Engineer: The target is an archaeal DUF2283 domain-containing protein: MKDFDFSYDKVNDDLFMYYPKSRSKGSVEIGNIILDYNAKKEIVAIQLLNASRLIKDMLVDEKIDMKLFLASLTACKVNIKTDNSLTTIRFYLTTASKEIMPVLSMPILMRSSPALACA

The starting minibinder is: MSLEKAKKLFKEVKKLLEEVGVEVEELEVYEDENGNVVVYIELPDDYEPYAEVVEPRTAVRILSQILVAEGLTPEQIQEAKSKLYEFIRENQ

In silico complex, binder last:
């Protein structure tokens, strides 16, 4: 589990989470999710577009003003697990009063990024 | 995105980078032999230039990548991205 730096643009509903110690060498875009990969094919940045809706859809039965929650973030941690068929990203998003743990699961992608396709 | 829109957009990316002290050594936006609009950005001490086919989100992503690599703070990155989004909205 890694501490990610983050920024949330409330006007554009754009949540950008990134690991500052590693440079992106390529990216893949899947709907409203952009994943950046380093030279070792590790995920080093995650950008969520329409982030409040996307995160709310990852949660079960949560009544949260998600834009306000994201604007109040104090910490972001990310745990990424990849097996033979699936990438699972668990977010730990913390404010002063609450933590949520949305989970994103996606198939391993063999598309437009040559580096990703070779993994 | 048309070549002319991409040139205008990446000129703004260069301006935003320079405002926070990131020097851009070379910026080219051109159409390749297959009709793709391509951006090429070279920074002074960078061993690998940023070279990509331009898609709707390419400018915001490249701005973010460069600012992260240059060690800017999350607040500085958010401010620059917000300015770029505002530019995009005003120039649709």

How does it sit?

Analyst: The structures and binding changes here are all computed, not measured. The binder's second and third helices lie across the target's strands. Binder Ser64, Val68 and Ile77 cover target Phe16, the latter two also reaching Tyr18. Binder Gln65 hydrogen-bonds to target Ser24 and Asp36, while binder Lys81 and Tyr85 engage target Asp14. At the edge, binder Asp46 and Glu48 pair with target Arg23 and Lys25.

Engineer: Does the binder attach better after p.Leu72Ala?

Analyst: Yes, far better in the prediction, and this becomes the working design. Either loop residue only grazes target Tyr18, but binder Tyr50, Arg61 and Gln65 gain polar contacts with target Arg23, Glu29 and Ser27, respectively. The smaller side chain may let the binder settle differently.

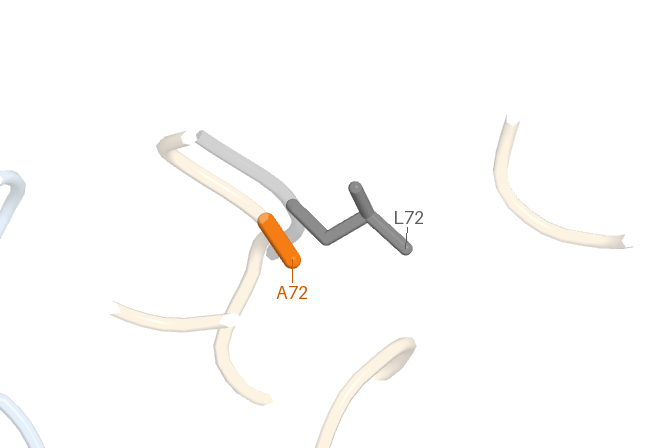
Close-up of p.Leu72Ala, with the old side chain gray and the new orange; target residues, blue in these views, are too distant to appear. The close-ups each come from a single predicted structure, whose polar contacts are dashed; the discussion ignores those that don't recur across predictions.

Engineer: Is p.Ile77Leu + p.Lys81Tyr a good or bad idea for binding?

Analyst: Bad; predicted binding drops sharply, and the variant has no reliable placement. Leucine reshapes the contact with target Phe16 and Tyr18, while tyrosine removes the charge that pairs with target Asp14. Either could be responsible.

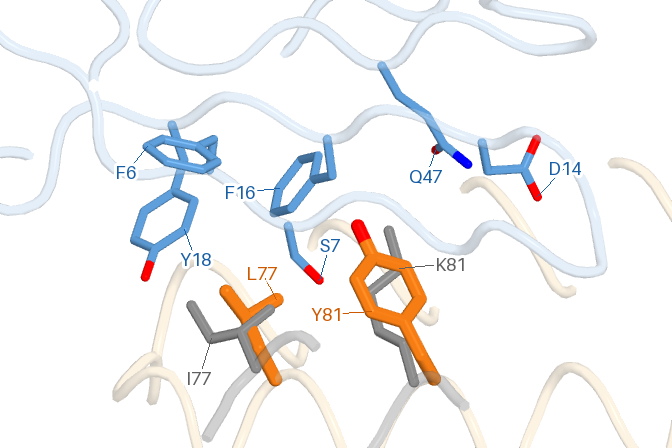
The p.Ile77Leu + p.Lys81Tyr sites, with target Asp14, Phe16 and Tyr18.

Engineer: What happens to affinity with p.Tyr50Gln + p.Val68Ile?

Analyst: Predicted affinity falls steeply, with no dependable binding arrangement. In the working design, Tyr50 leans on and hydrogen-bonds to target Arg23, and Val68 rests against target Phe16 and Tyr18. Losing the ring and enlarging the valine could both matter.

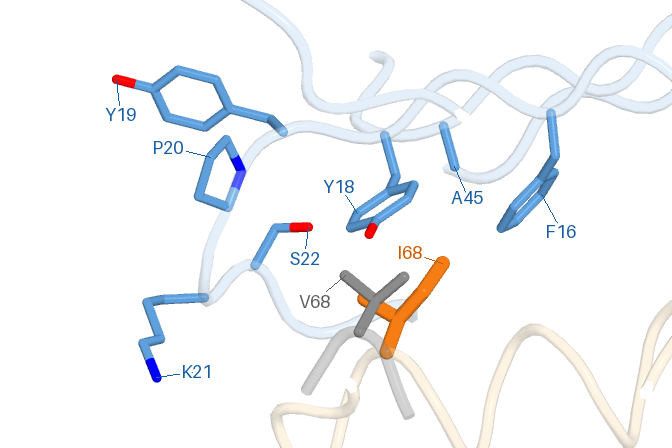
The p.Val68Ile site, with target Phe16, Tyr18 and Lys21.

Engineer: What does p.Ser82Arg do to target engagement?

Analyst: Engagement is probably much weaker. Arginine, like serine, only brushes target Asp9, forming no salt bridge. Elsewhere, binder Arg61 loses target Glu29 and binder Gln65 loses its bond to target Ser27. The local contacts don't explain why.

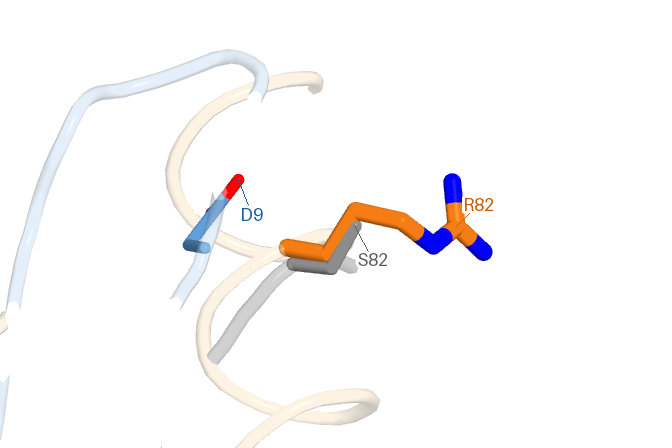
Close-up of p.Ser82Arg beside target Asp9.

Engineer: Does p.Lys81Arg + p.Ser82Arg make it attach better?

Analyst: Yes, it is predicted to attach better, and both substitutions enter the working design. Binder Arg81 keeps the salt bridge to target Asp14 and adds contact with Phe16, which its broad, flat tip may suit. Binder Arg82 still hardly reaches target Asp9, and binder Tyr50, Arg57 and Arg61 each lose a polar contact. Since p.Ser82Arg alone does badly, Arg81 is the likely source of the gain, though the two could cooperate.

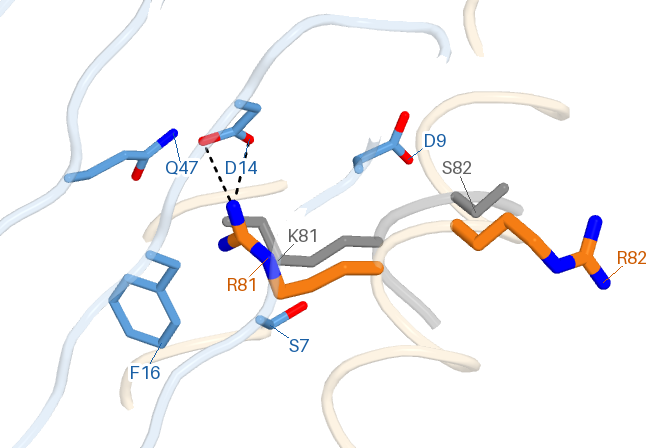
The p.Lys81Arg + p.Ser82Arg sites, with target Asp9, Asp14 and Phe16.

Engineer: Good idea or bad: p.Tyr85Thr?

Analyst: Bad; modelled binding drops heavily, and the binder's position becomes uncertain. Tyrosine on the third helix lies against target Asn12 and Asp14 and hydrogen-bonds to the latter. Threonine has a hydroxyl too, but probably lacks the reach.

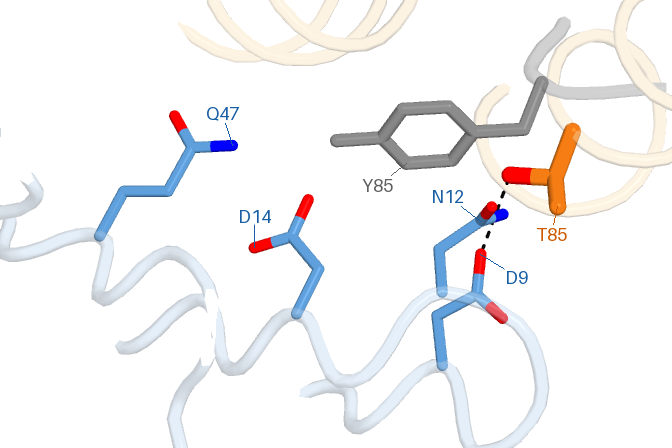
Close-up of p.Tyr85Thr near target Asn12 and Asp14.

Engineer: How does affinity respond to p.Ala69Asp?

Analyst: Computed affinity falls. Aspartate keeps alanine's contact with target Arg23, without a salt bridge, and adds a hydrogen bond to the backbone of target Ser24. However, binder Val68 loses its backbone bond to target Lys21, so the new bond may cost the fit against this loop.

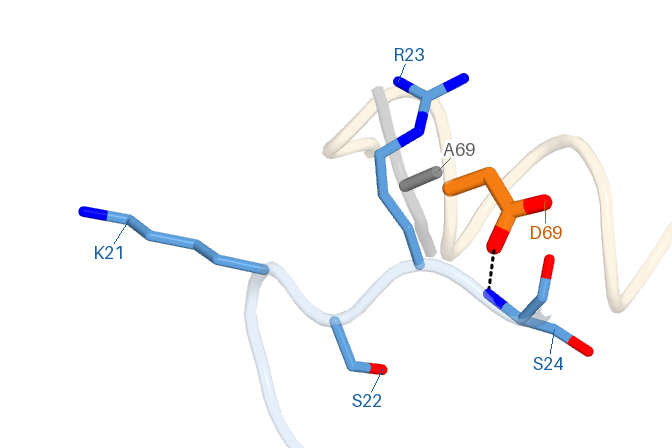
The p.Ala69Asp site, with target Lys21 through Ser24.

Engineer: What follows for engagement from p.Arg81His?

Analyst: Probably weaker engagement. Histidine still touches target Phe16, and binder Arg61 gains contact with target Ile34, but the salt bridge to target Asp14 disappears. A shorter, mostly neutral side chain seems a poor partner for that acid.

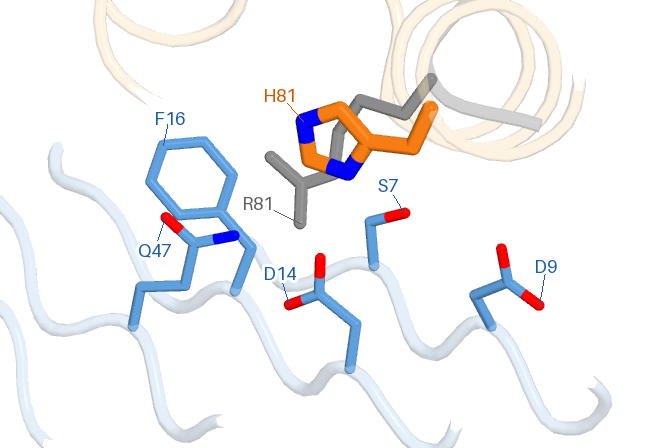
Close-up of p.Arg81His with target Asp14 and Phe16.

Engineer: Is attachment better with p.Asp46Gln + p.Pro74Trp?

Analyst: No, it is predicted to be far worse, and the binder sits differently. Position 46 loses its salt bridge to target Arg23. Where proline meets target Asp5, tryptophan instead lies among target Phe16, Tyr18, Val44 and neighbors. Those contacts belong to a rearranged complex, and neither substitution can be blamed separately.

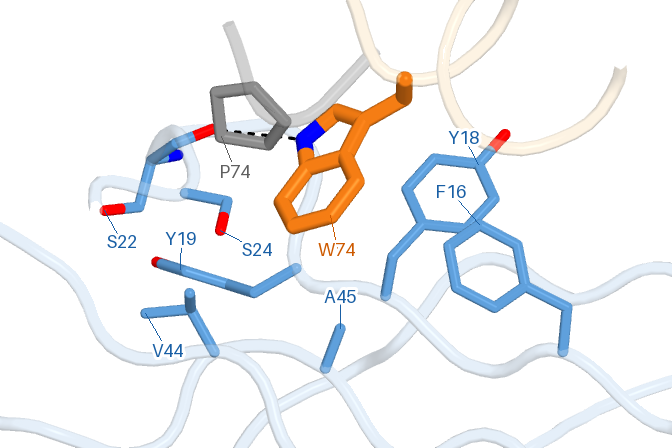
The p.Pro74Trp site, with the old binder laid onto the new pose, near target Phe16, Tyr18 and Val44.

Engineer: Is p.Pro49Val good or bad for binding?

Analyst: Good; predicted affinity rises, and the working design keeps it. Neither residue steadily touches the target. Binder Tyr47 now meets target Arg23 and binder Gln65 lies against target Asp36, while binder Asp46 and Glu48 lose their salt bridges. Valine suits a strand better than proline does, so the benefit may come through the binder's own backbone.

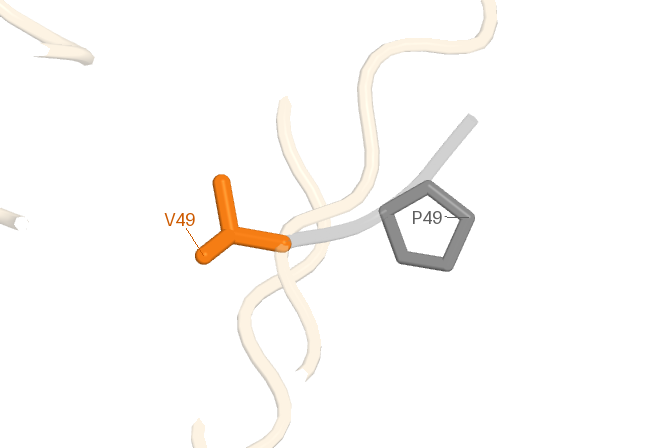
The p.Pro49Val site, with the old binder laid onto the new pose and no target residue near enough to draw.

Engineer: What happens to affinity when p.Arg89Tyr is introduced?

Analyst: Predicted affinity holds steady, so Arg89 stays. Near the end of the third helix, arginine only skims target Val11 and Asn12, and tyrosine makes no lasting contact. There seems little to lose here.

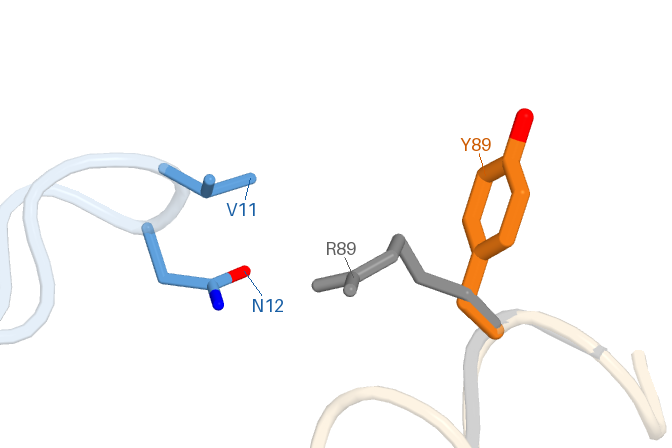
Close-up of p.Arg89Tyr near target Val11 and Asn12.

Engineer: What is the consequence of p.Arg81Val for engagement?

Analyst: It is probably far weaker, with no trustworthy placement. In the working design, Arg81 hydrogen-bonds to target Ser7 as well as engaging Asp14 and Phe16. Short, nonpolar valine can supply neither the bond nor the charge.

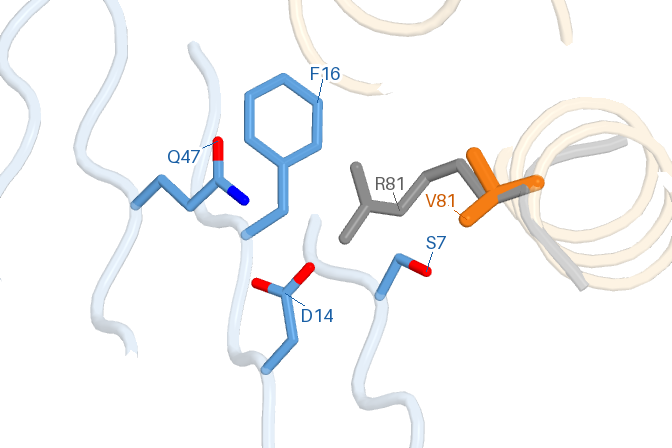
The p.Arg81Val variant laid onto the earlier pose, with target Ser7, Asp14 and Phe16.

Engineer: Does it attach better after p.Val54Ala + p.Arg89Lys?

Analyst: No, the prediction is about as before, and neither is kept. Alanine gives up valine's contact with target Ala119, and lysine loses arginine's faint touch on target Val11 and Asn12. Both positions appear peripheral.

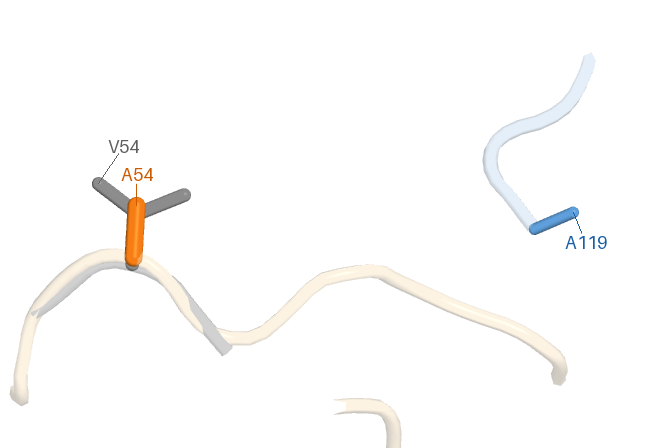
Close-up of p.Val54Ala beside target Ala119.

Engineer: And p.Gln65Glu: good idea or bad?

Analyst: Bad; computed binding drops sharply, and no convincing complex emerges. Glutamine sits against target Ser24 and hydrogen-bonds to Ser27 and Asp36. Glutamate has nearly the same shape, but loses the amide donor and would put a negative charge beside target Asp36.

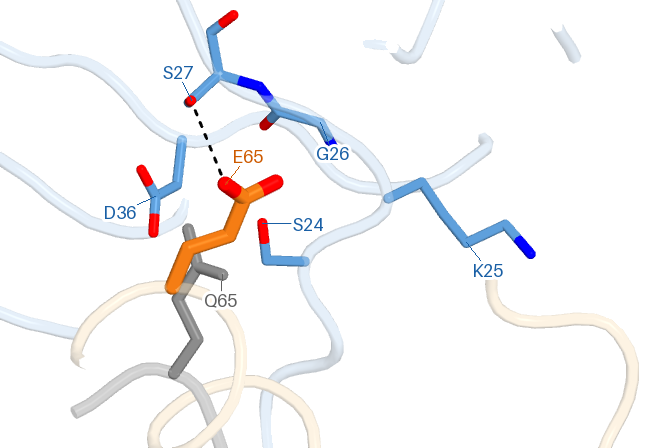
The p.Gln65Glu site, with target Ser24, Ser27 and Asp36.

Engineer: Where does affinity go with p.Asp45Trp + p.Val68Ile?

Analyst: Predicted affinity falls a long way, and the binding position is unresolved. Binder Asp45 only grazes target Arg23, whereas binder Val68 nestles among target Phe16, Tyr18, Lys21 and Ser22. Added bulk at either site might disturb the fit.

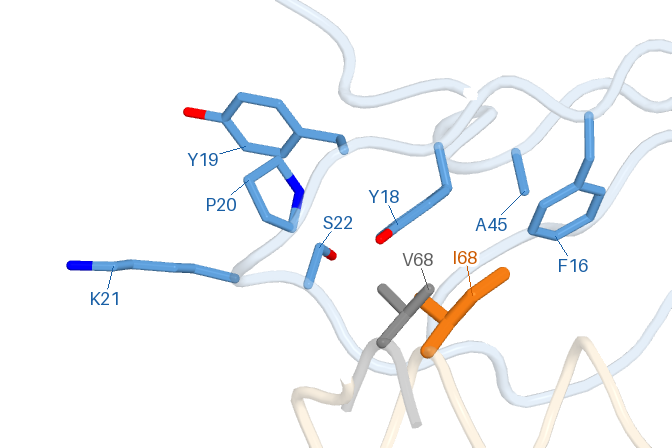
Close-up of p.Val68Ile among target Phe16, Tyr18, Lys21 and Ser22.

Engineer: How does p.Tyr85Val affect engagement?

Analyst: It is probably much weaker, without a credible placement. Tyrosine spans target Asp9, Asn12 and Asp14, hydrogen-bonding to the last. Valine fares as badly as threonine, suggesting that a short, branched side chain cannot replace the ring and its distant hydroxyl.

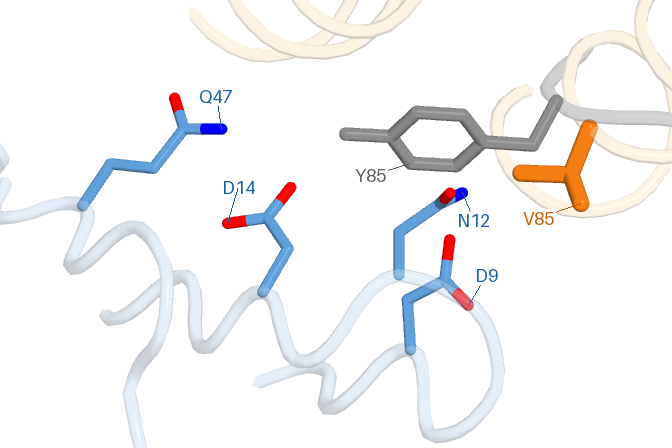
The p.Tyr85Val site, with target Asp9, Asn12 and Asp14.

Engineer: Does p.Val68Ile by itself improve attachment?

Analyst: No, it is predicted to attach less well. Isoleucine keeps valine's contacts, including the backbone bond to target Lys21, but binder Gln65 rests less against target Asp36 and binder Arg81 loses its bond to target Ser7. The extra carbon may nudge the helices out of place. The decline is smaller than in either paired variant, so the partner substitutions probably add to those losses.

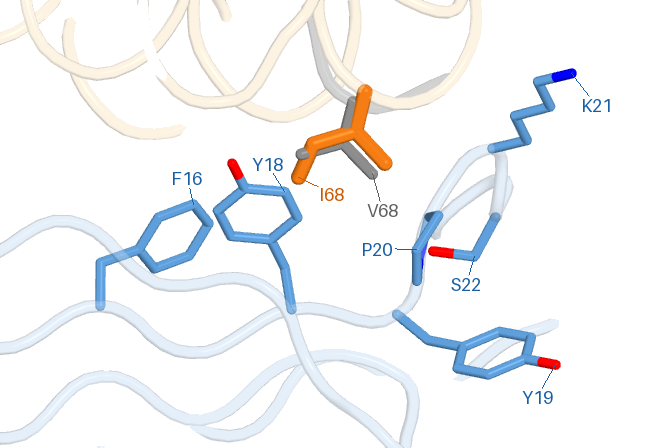
Close-up of p.Val68Ile with target Phe16, Tyr18 and the stretch through Ser22.

Engineer: Which design comes out best?

Analyst: The one carrying p.Pro49Val + p.Leu72Ala + p.Lys81Arg + p.Ser82Arg, with a confidently modelled interface and far better predicted binding than the start.

Its sequence is: MSLEKAKKLFKEVKKLLEEVGVEVEELEVYEDENGNVVVYIELPDDYEVYAEVVEPRTAVRILSQILVAEGATPEQIQEARRKLYEFIRENQ

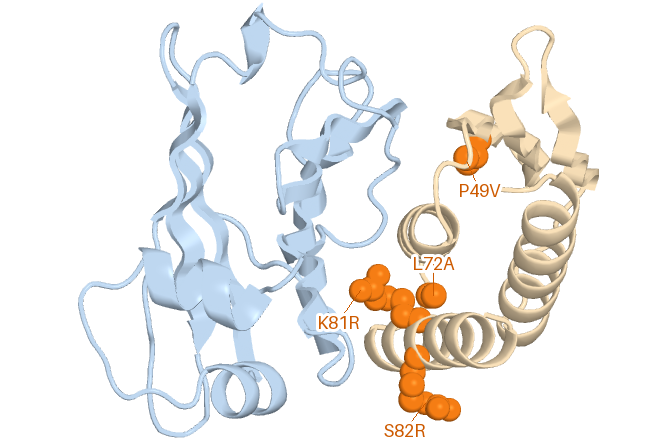
The final complex, target pale blue and binder pale orange, with side chains that differ from the start as orange spheres.

Engineer: What does this target want from a binder?

Analyst: The predictions favor a compact nonpolar contact on target Phe16 and Tyr18, surrounded by well-placed polar groups. On the binder, that means valine at 68, a neutral amide at 65 for target Ser27 and Asp36, arginine at 81 for target Ser7, Asp14 and Phe16, and tyrosine at 85 reaching target Asp14. Alanine at 72 and valine at 49 seem to help indirectly, while 54 and 89 tolerate the substitutions tried.

They disfavor extra bulk at 68, acids at 65 or 69, shorter or uncharged residues at 81, and small branched ones at 85. Arginine at 82 is disfavored unless arginine at 81 accompanies it.